Recognition of a plasmid stabilization protein by an antibody Fv

The target is a plasmid stabilization protein from Hyphomicrobiales, or possibly one domain of it.

Target sequence: MRVELAAKAESDLRDIALFIAADNPARAMSFYEELETACLELARFPERFQVIHSSDGAEIRRRVYGKYVILYRFFKIRIVVLRVVRGSINLDALFDGSDSEI

Starting Fv: VH: EVQLVESGGGVVQPGRSLRLSCAASGFTFSDYGMHWVRQAPGKGPEWVAVISYDGSNQHSADSVKGRFTISRDNSFNTLYLQMNSLGPEDTAVYYCARGPRQDDDGSNSGLFDFWGQGTLVTVSS VL: QSVLTQPPSVSGAPGQRVTISCTGSSSNIDPVLAVHWYQQLPGRAPKLLIFDDNQRPSGVPDRFSGSKSGTSASLAITGLQTEDEAYYYCQSFDISLRQRVFGGGTKVTVL

The predicted pose of the binder on its target:
């Protein structure tokens, strides 16, 4: 079972760390590591978290971690982390429009 | 009850220095990052500087970098702003503001949940 | 000029709904960042009104609500009351500047 981070998810993690570092650089580093670990842990029981979007046989699931949610897709032997975003956002808006490239 | 009380404002001539203080009470001061935020007359607030909960890291806005120094004394629950080379553009009400707790995981990142009443700094010749 | 753009003023009659926009860019309004709102009564310090895009602190009436979409955020006030006449500021963090940034403020006038 392989966990990959999409380019946008990698930039999300970097931006989250910069955001927290504005007040506490040590906490930014430790939280980045926590989020990265939470992403990698998806390899263990990848279907245990809630499906939040389903289109064309593709299911997107979410794992809540603090104020953030990890959005990922599980297909065959691959897990792709799509985004790591704040839980306050409208998740349906993320999937609207030209998200035809998967 | 959370209280933040600023002092040390006044009228100074351009090129002079001033030191502001903020006395904190009603919370564990050493658990929180602290900020200075200023507001020029008729304008919106402008973030000035931040210092981490233990004083180990500081960062200032580009507009004051090299001139202003934020510091804290956790033994006396006091935040400071040393302002050097003051110009007319530094005229503002200066607020002490509380940032997130040391263990914040993004829950309160970037927010100022309590503000003092401010102290006025006027730079005029 | 403010990094976040707000209309200078909005107005409404008592009981009406008003909205205040806060327009930024992808470096400061984004799904991984938070937008906060402050109310400033005349002669007073700013007071936290909405945090984390849409959360109300204790003591803030539910007629205040916040939202964020794309590179914009919005504060809505429903059931407008005379005591709501104040300045309102949005605030976020800018990844490129590595600084907290504010809007220029919006005066809400109750007619």
């Amino acid at each position: 079972m392989r966990v990959e981070l999409a380019a946008k998810a990698e930039s999300d993690l970097r931006d989250i760390a910069l955001f927290i570092a504005a007040d506490n650089p040590a906490r930014a580093m430790s939280f980045y590591e926590e989020l990265e670990t939470a992403c990698l842990e998806l390899a263990r029981f990848p279907e245990r978290f809630q499906v939040i979007h389903s289109s064309d046989g593709a299911e997107i699931r979410r794992r809540v971690y603090g104020k953030y949610v990890i959005l990922y897709r599980f297909f065959k032997i691959r897990i792709v982390v799509l985004r790591v975003v704040r839980g306050s956002i409208n998740l349906d808006a993320l999937f609207d429009g030209s998200d035809s490239e998967i | 009850e959370v209280q933040l009380v600023e002092s040390g404002g006044g009228v100074v001539q351009p090129g002079r220095s001033l030191r502001l203080s903020c006395a904190a009470s009603g919370f564990t001061f050493s658990d929180y990052g602290m900020h200075w935020v200023r507001q020029a007359p008729g304008k919106g607030p402008e973030w000035v500087a931040v210092i981490s909960y233990d004083g180990s890291n500081q960062h200032s806005a580009d507009s004051v970098k090299g001139r202003f120094t934020i510091s804290r004394d956790n033994s006396f629950n006091t935040l400071y702003l040393q302002m050097n080379s003051l110009g007319p553009e530094d005229t503002a009400v200066y607020y002490c503001a509380r940032g997130p707790r040391q263990d914040d995981d993004g829950s309160n990142s970037g927010l100022f949940d309590f503000w003092g009443q401010g102290t006025l700094v006027t730079v005029s010749s | 000029q403010s990094v976040l753009t707000q209309p200078p003023s909005v107005s409404g009659a008592p009981g009406q709904r008003v909205t205040i926009s806060c327009t930024g860019s992808s470096s400061n309004i984004d799904p991984v960042l938070a937008v906060h709102w402050y109310q400033q009564l005349p002669g007073r310090a700013p007071k936290l009104l909405i945090f984390d895009d849409n959360q109300r602190p204790s003591g803030v009436p539910d007629r205040f609500s916040g939202s964020k979409s794309g590179t914009s955020a919005s504060l809505a006030i429903t059931g407008l009351q005379t005591e709501d006449e104040a300045y309102y500021y949005c605030q976020s963090f800018d990844i490129s500047l590595r600084q907290r940034v504010f809007g220029g403020g919006t005066k809400v006038t109750v007619l």

The site spans a helical surface from Asp12 to Phe31, strand residues including Tyr68, Val85 and Arg86, and the loop residues Asn24, Lys67, Ser88 and Ile89. Antibody residues carry the label VH or VL and are numbered sequentially along each chain; unlabelled residues are the target's. All structures and outcomes here are computed predictions, not laboratory measurements. Each mutant is compared with the parent sequence, the best design up to that point.

1. VL Phe93 to Tyr is paired with VL Ile95 to Ser. The phenylalanine packs against Leu18, Phe19 and Ala22, the isoleucine against Asp15 and Leu18. The mutant is predicted to impair binding severely. VL Tyr93 keeps Phe19 and Ala22, but VL Ser95 finds no steady partner, suggesting that this greasy helix face is poorly served by the more polar pair.

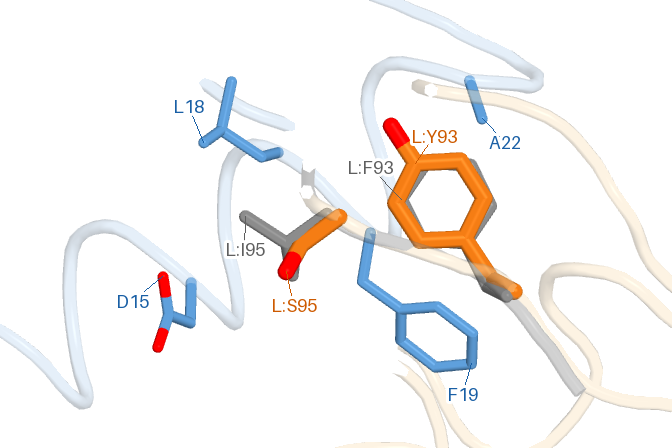
VL Phe93 to Tyr and VL Ile95 to Ser beside Asp15, Leu18, Phe19 and Ala22, with old side chains gray, new ones orange and target residues blue. The close-ups each come from a single predicted structure, whose polar contacts are dashed; the text counts only contacts that most of the models share.

2. VH His35 to Asn alters a hydrogen-bond partner of Asp23, while VL Leu33 to Tyr alters a neighbor of Phe19. Together they are expected to hurt. The tyrosine touches both Phe19 and Asp15, but the shorter asparagine apparently cannot reach Asp23.

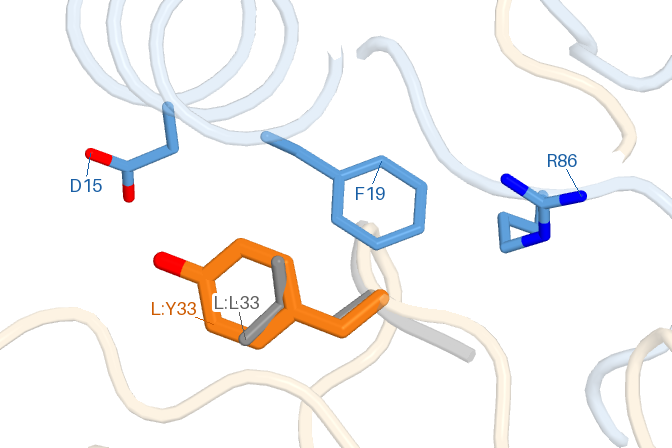
VL Leu33 to Tyr, with Asp15, Phe19 and Arg86.

3. VH Tyr53, resting on Asn24, changes to Ser, and VH Gly110, which grazes Phe19 and Asp23, to Trp. This is predicted to impair binding greatly. The tryptophan packs against Phe19 and hydrogen-bonds to its backbone, but the serine loses Asn24. A large ring may strain a loop that relies on glycine's flexibility.

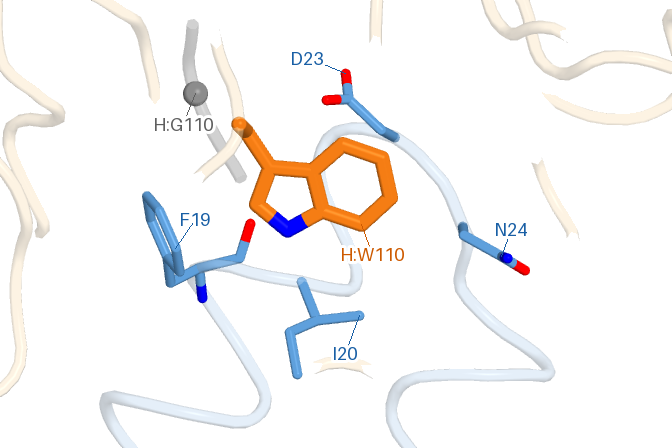
VH Gly110 to Trp, with Phe19, Ile20, Asp23 and Asn24.

4. VH Pro100 to Ser accompanies VL Asp53 to Glu. The proline lies against Asp23, and the aspartate touches and hydrogen-bonds to Ser88. The pair is predicted to improve binding and becomes the parent sequence. Serine offers the backbone NH and hydroxyl that proline lacks, and it hydrogen-bonds to Asp23, while the glutamate keeps the Ser88 bond. VH Asp105 also gains a backbone bond to Lys67. Either mutation could be responsible.

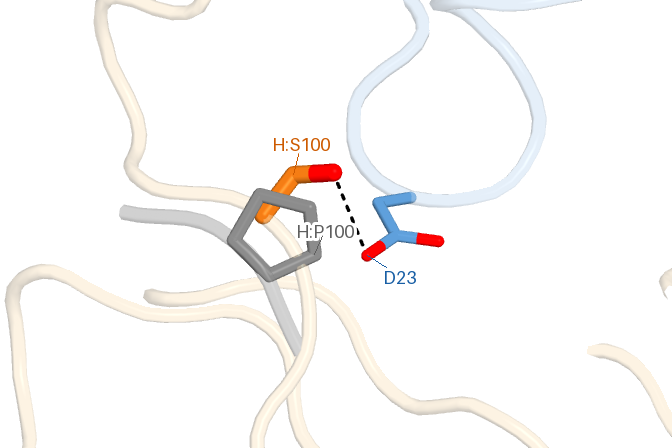
VH Pro100 to Ser, with Asp23.

5. VH Ser100 to Tyr replaces that partner of Asp23, and VL Phe93 to Met replaces the ring on Leu18, Phe19 and Ala22. The combination is expected to hurt badly. The methionine misses Leu18, the tyrosine makes no lasting contact, and VH His35 and VH Val50 both release Asp23. Tyrosine is probably too bulky for this corner.

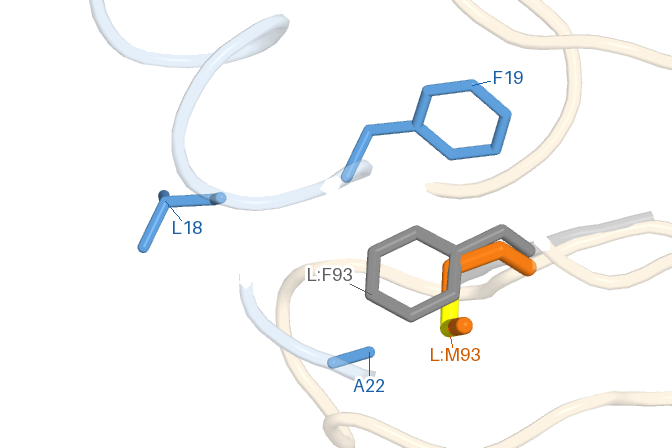
VL Phe93 to Met, with Leu18, Phe19 and Ala22.

6. VH Ser100 to Tyr, at Asp23, is now combined with VH Tyr53 to Arg, at Asn24. The mutant is predicted to impair binding. Neither new residue settles on the target, and VH His35 and VH Val50 again lose Asp23, consistent with crowding by the tyrosine.

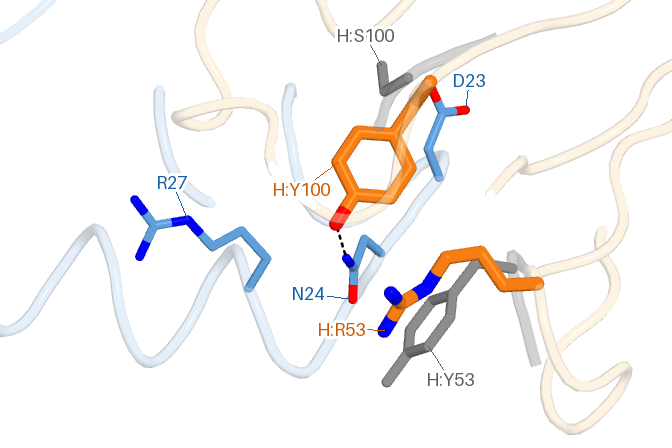
VH Ser100 to Tyr and VH Tyr53 to Arg, with Asp23, Asn24 and Arg27.

7. VH Ser109, which lies on Phe19, and VH Gly110, which only brushes it, both change to Leu. These mutations are expected to hurt considerably. Both leucines pack against Phe19 and extend to Ile20 and Asp23, respectively, yet VH Val50 and VH Tyr53 lose their contacts. The added bulk may wedge the surfaces apart.

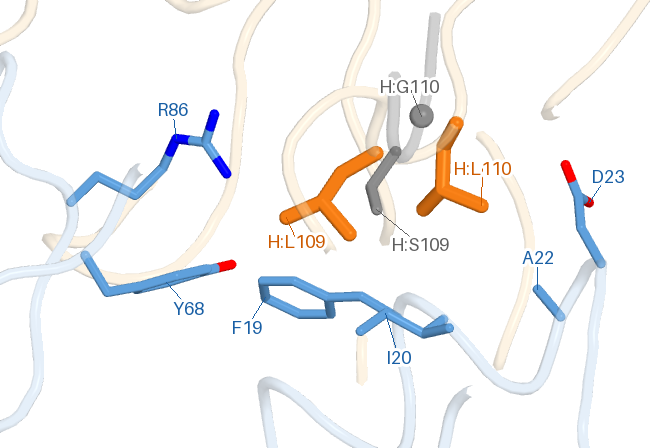
VH Ser109 to Leu and VH Gly110 to Leu, with Phe19, Ile20, Asp23 and nearby residues.

8. VH Tyr53 to Val, beside Asn24, joins VH Asp105 to Ile. The aspartate touches Phe31 and Gly66 and shares a backbone hydrogen bond with Lys67. The change is predicted to impair binding sharply. Both new residues merely skim the target, and VH Gly106 loses its backbone bond to Arg86. Branched, nonpolar isoleucine may unsettle a loop lying among basic residues.

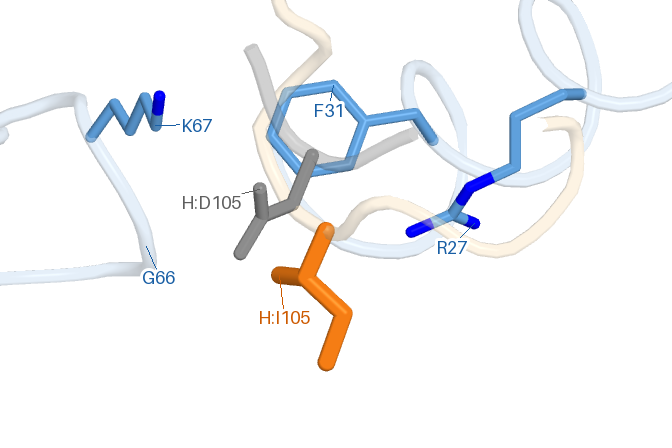
VH Asp105 to Ile, with Arg27, Phe31, Gly66 and Lys67.

9. VL Pro31 to Leu is paired with VL Phe93 to His. The proline packs against Val85 and Ile89 and bonds backbone to backbone with Arg86; the phenylalanine covers Leu18, Phe19 and Ala22. Predicted binding is essentially unchanged, and the parent sequence stays. Leucine preserves the proline's contacts, while histidine keeps only Phe19, so the wider reach of VL Phe93 seems dispensable here.

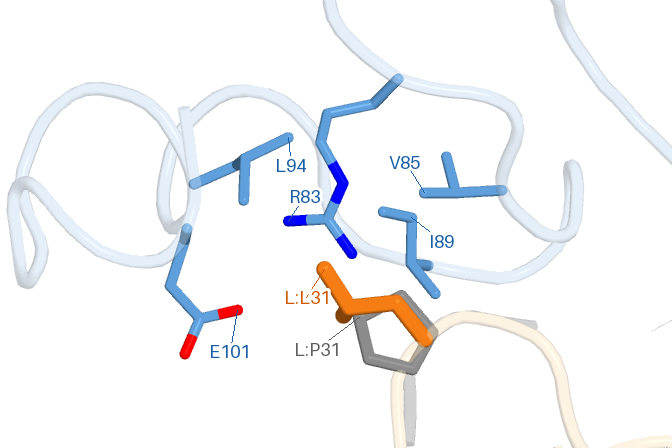
VL Pro31 to Leu, with Val85, Ile89 and nearby residues.

10. VH Ser100 to Pro restores the starting residue at Asp23, and VL Ala34 to Pro changes a neighbor of Arg86. The mutant is expected to make little difference and is not adopted. VH Pro100 still touches Asp23, although both its position and VH His35 lose their hydrogen bonds to it. VL Pro34 adds packing on Phe19, which may compensate.

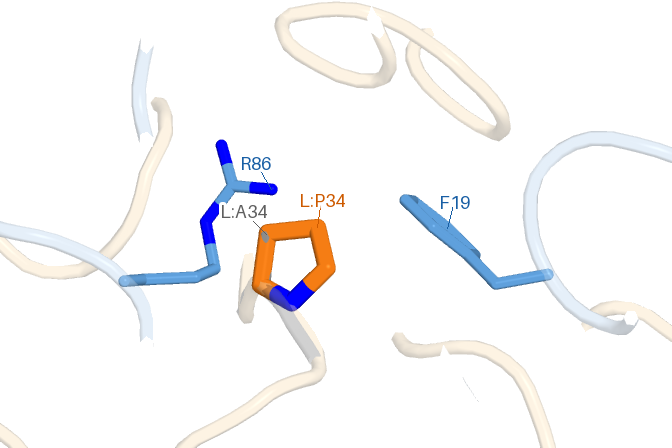
VL Ala34 to Pro, with Phe19 and Arg86.

11. VH Asp104, whose backbone bonds to Arg27, changes to Lys, and VL Glu53, which bonds to Ser88, to Met. This is predicted to impair binding heavily. The lysine hardly meets Arg27, and the methionine packs against Arg86 and Ser88 without a hydrogen bond. Losing both acids and adding a positive charge probably suits these arginines poorly.

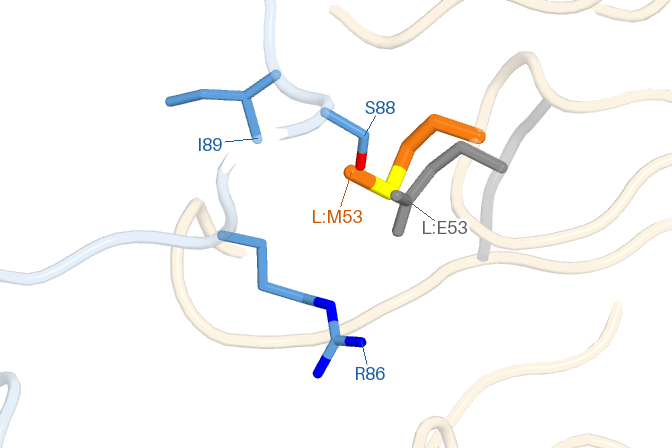
VL Glu53 to Met, with Arg86, Ser88 and Ile89.

12. VH Asn57 to Gly removes the side chain on Pro25, while VL Ile95 to His replaces the one on Asp15 and Leu18. The pair is expected to hurt greatly. Glycine leaves Pro25 and histidine retains only Asp15, so lost nonpolar packing is a plausible cause.

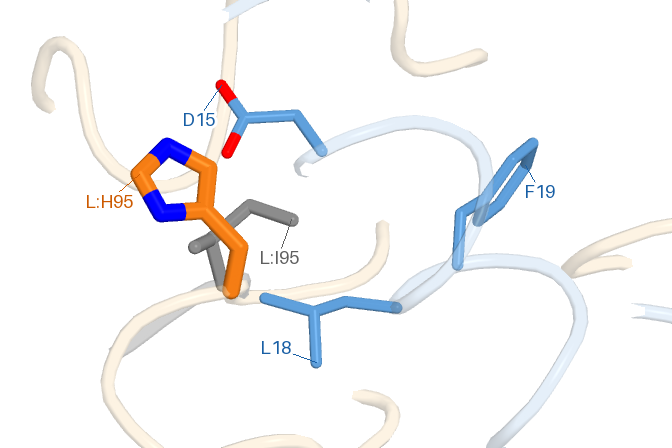
VL Ile95 to His, with Asp15, Leu18 and Phe19.

13. VH Ser52 to Thr and VH Ser100 to Glu both lie near Asp23, which the first serine grazes and the second hydrogen-bonds. They are predicted to impair binding. Threonine remains peripheral, glutamate finds no stable contact, and VH His35 loses Asp23. Repulsion between the carboxylates is a likely reason.

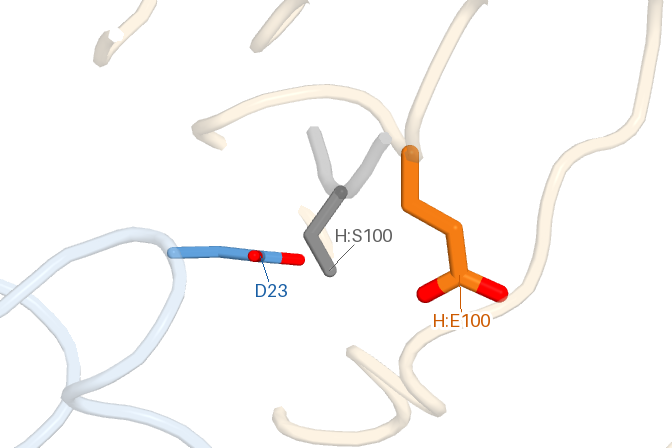
VH Ser100 to Glu, with Asp23.

14. VL Pro31, on Val85, Arg86 and Ile89, changes to Tyr, and VL Asp52, salt-bridged to Lys67 and Arg86, to Glu. The mutant is expected to hurt. All those interactions survive, and the tyrosine also reaches Leu94 and Asp99. VL Val32 loses Val85, but it does so in mutant 9 too, so the contacts leave this result unexplained.

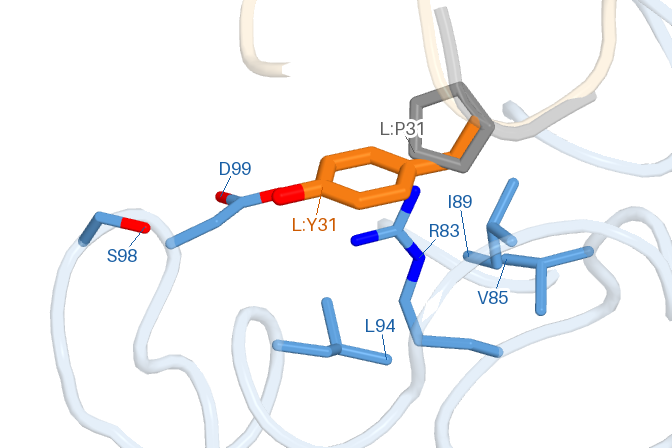
VL Pro31 to Tyr, with Val85, Ile89, Leu94, Asp99 and nearby residues.

15. VH Ser107 to Arg, against Lys67, comes with VL Ile95 to Val, against Asp15 and Leu18. The two are predicted to impair binding. Arginine stays on Lys67, bringing like charges together, and the shorter valine no longer reaches Leu18. Either could account for the decline.

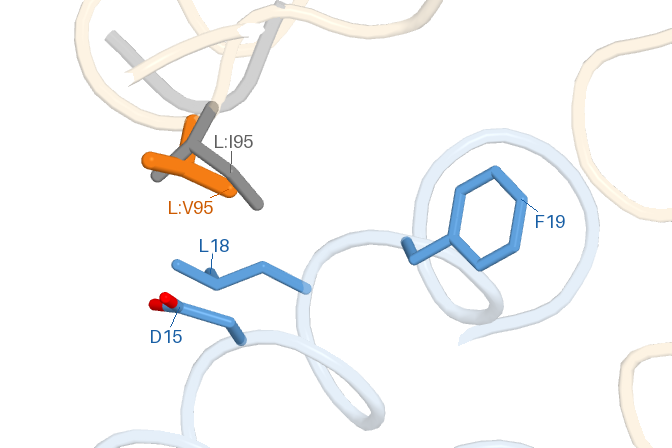
VL Ile95 to Val, with Asp15, Leu18 and Phe19.

16. VH Ser109 to Tyr and VL Leu33 to Gly alter residues that both pack against Phe19. This exchange is expected to hurt. Tyrosine spans Phe19, Tyr68 and Arg86 and hydrogen-bonds to Tyr68, while glycine trades Phe19 for a backbone bond to Arg86. VH Asp105 loses Phe31, Gly66 and Lys67, suggesting that the larger side chain displaces its loop.

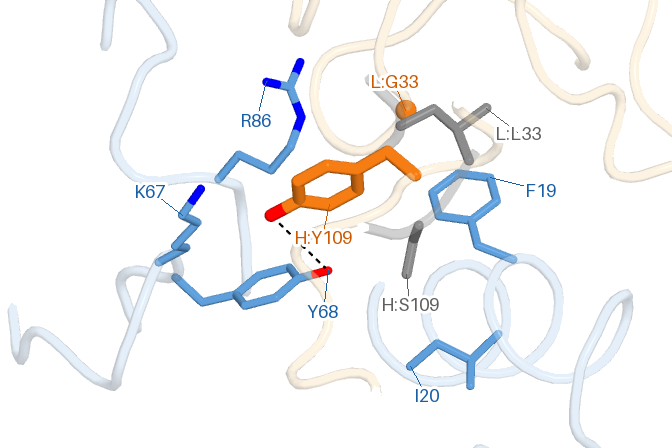
VH Ser109 to Tyr and VL Leu33 to Gly, with Phe19, Tyr68, Arg86 and nearby residues.

17. VH Asp104 to Gly is paired with VL Arg100 to His. The aspartate's backbone bonds to Arg27, and the arginine forms a salt bridge with Asp23. The mutant is predicted to improve binding and becomes the parent sequence. Histidine hydrogen-bonds to Asp23, and glycine has no steady contact. VH Ser100 leaves Asp23, but VH Gly110 bonds to it through its backbone, and VH Ser109 bonds to the backbone of Phe19. A more flexible loop and a smaller neighbor may together allow a closer fit.

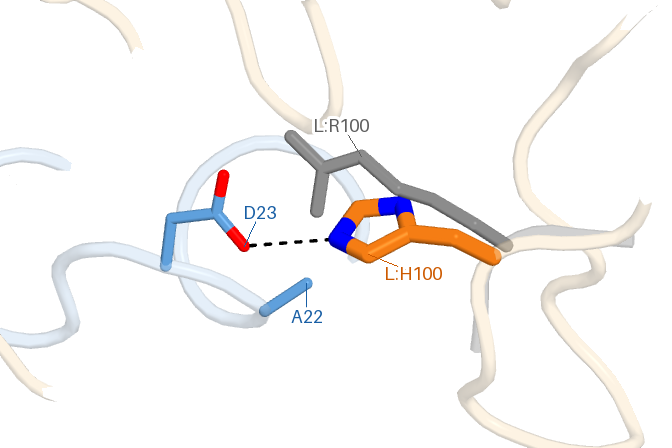
VL Arg100 to His, with Ala22 and Asp23.

Mutant 17 is the best design overall, carrying VH Pro100 to Ser, VH Asp104 to Gly, VL Asp53 to Glu and VL Arg100 to His. It is predicted to improve binding greatly over the start, with a confidently modelled interface.

Final Fv: VH: EVQLVESGGGVVQPGRSLRLSCAASGFTFSDYGMHWVRQAPGKGPEWVAVISYDGSNQHSADSVKGRFTISRDNSFNTLYLQMNSLGPEDTAVYYCARGSRQDGDGSNSGLFDFWGQGTLVTVSS VL: QSVLTQPPSVSGAPGQRVTISCTGSSSNIDPVLAVHWYQQLPGRAPKLLIFDENQRPSGVPDRFSGSKSGTSASLAITGLQTEDEAYYYCQSFDISLRQHVFGGGTKVTVL

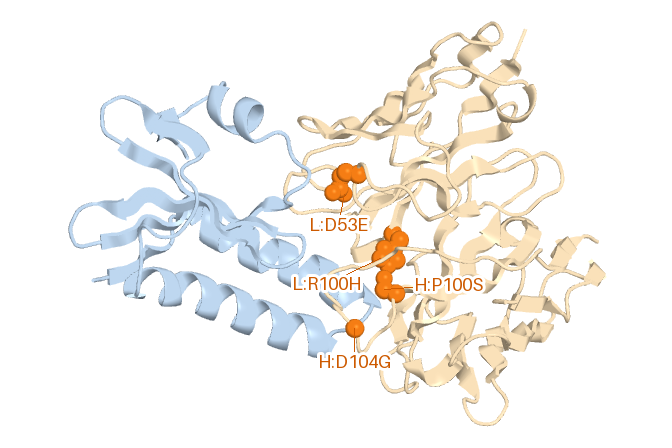
The final complex, with the target pale blue, the Fv pale orange and the side chains that differ from the start as orange spheres.

Because the mutations come in pairs, individual preferences remain inferences. Around Asp23, the predictions favor compact hydrogen-bond donors: VH His35, VL His100 and the backbone of VH Gly110. Phe19 and its helix take nonpolar packing from VL Val32, VL Leu33, VL Phe93 and VL Ile95, with small VH Ser109 alongside and VH Asn57 on Pro25. Lys67, Arg86 and Ser88 suit the acids VL Asp52 and VL Glu53, while VL Pro31 covers Val85 and Ile89 and bonds to the backbone of Arg86.

The predictions disfavor bulk at VH 109 and VH 110, large or acidic residues at VH 100, smaller or more polar residues at VL 95, and positive charge facing Arg27 or Lys67. They also favor keeping VH Tyr53, although it has no steady contact in the final model. Added contacts appear to help only when the surrounding loops still fit.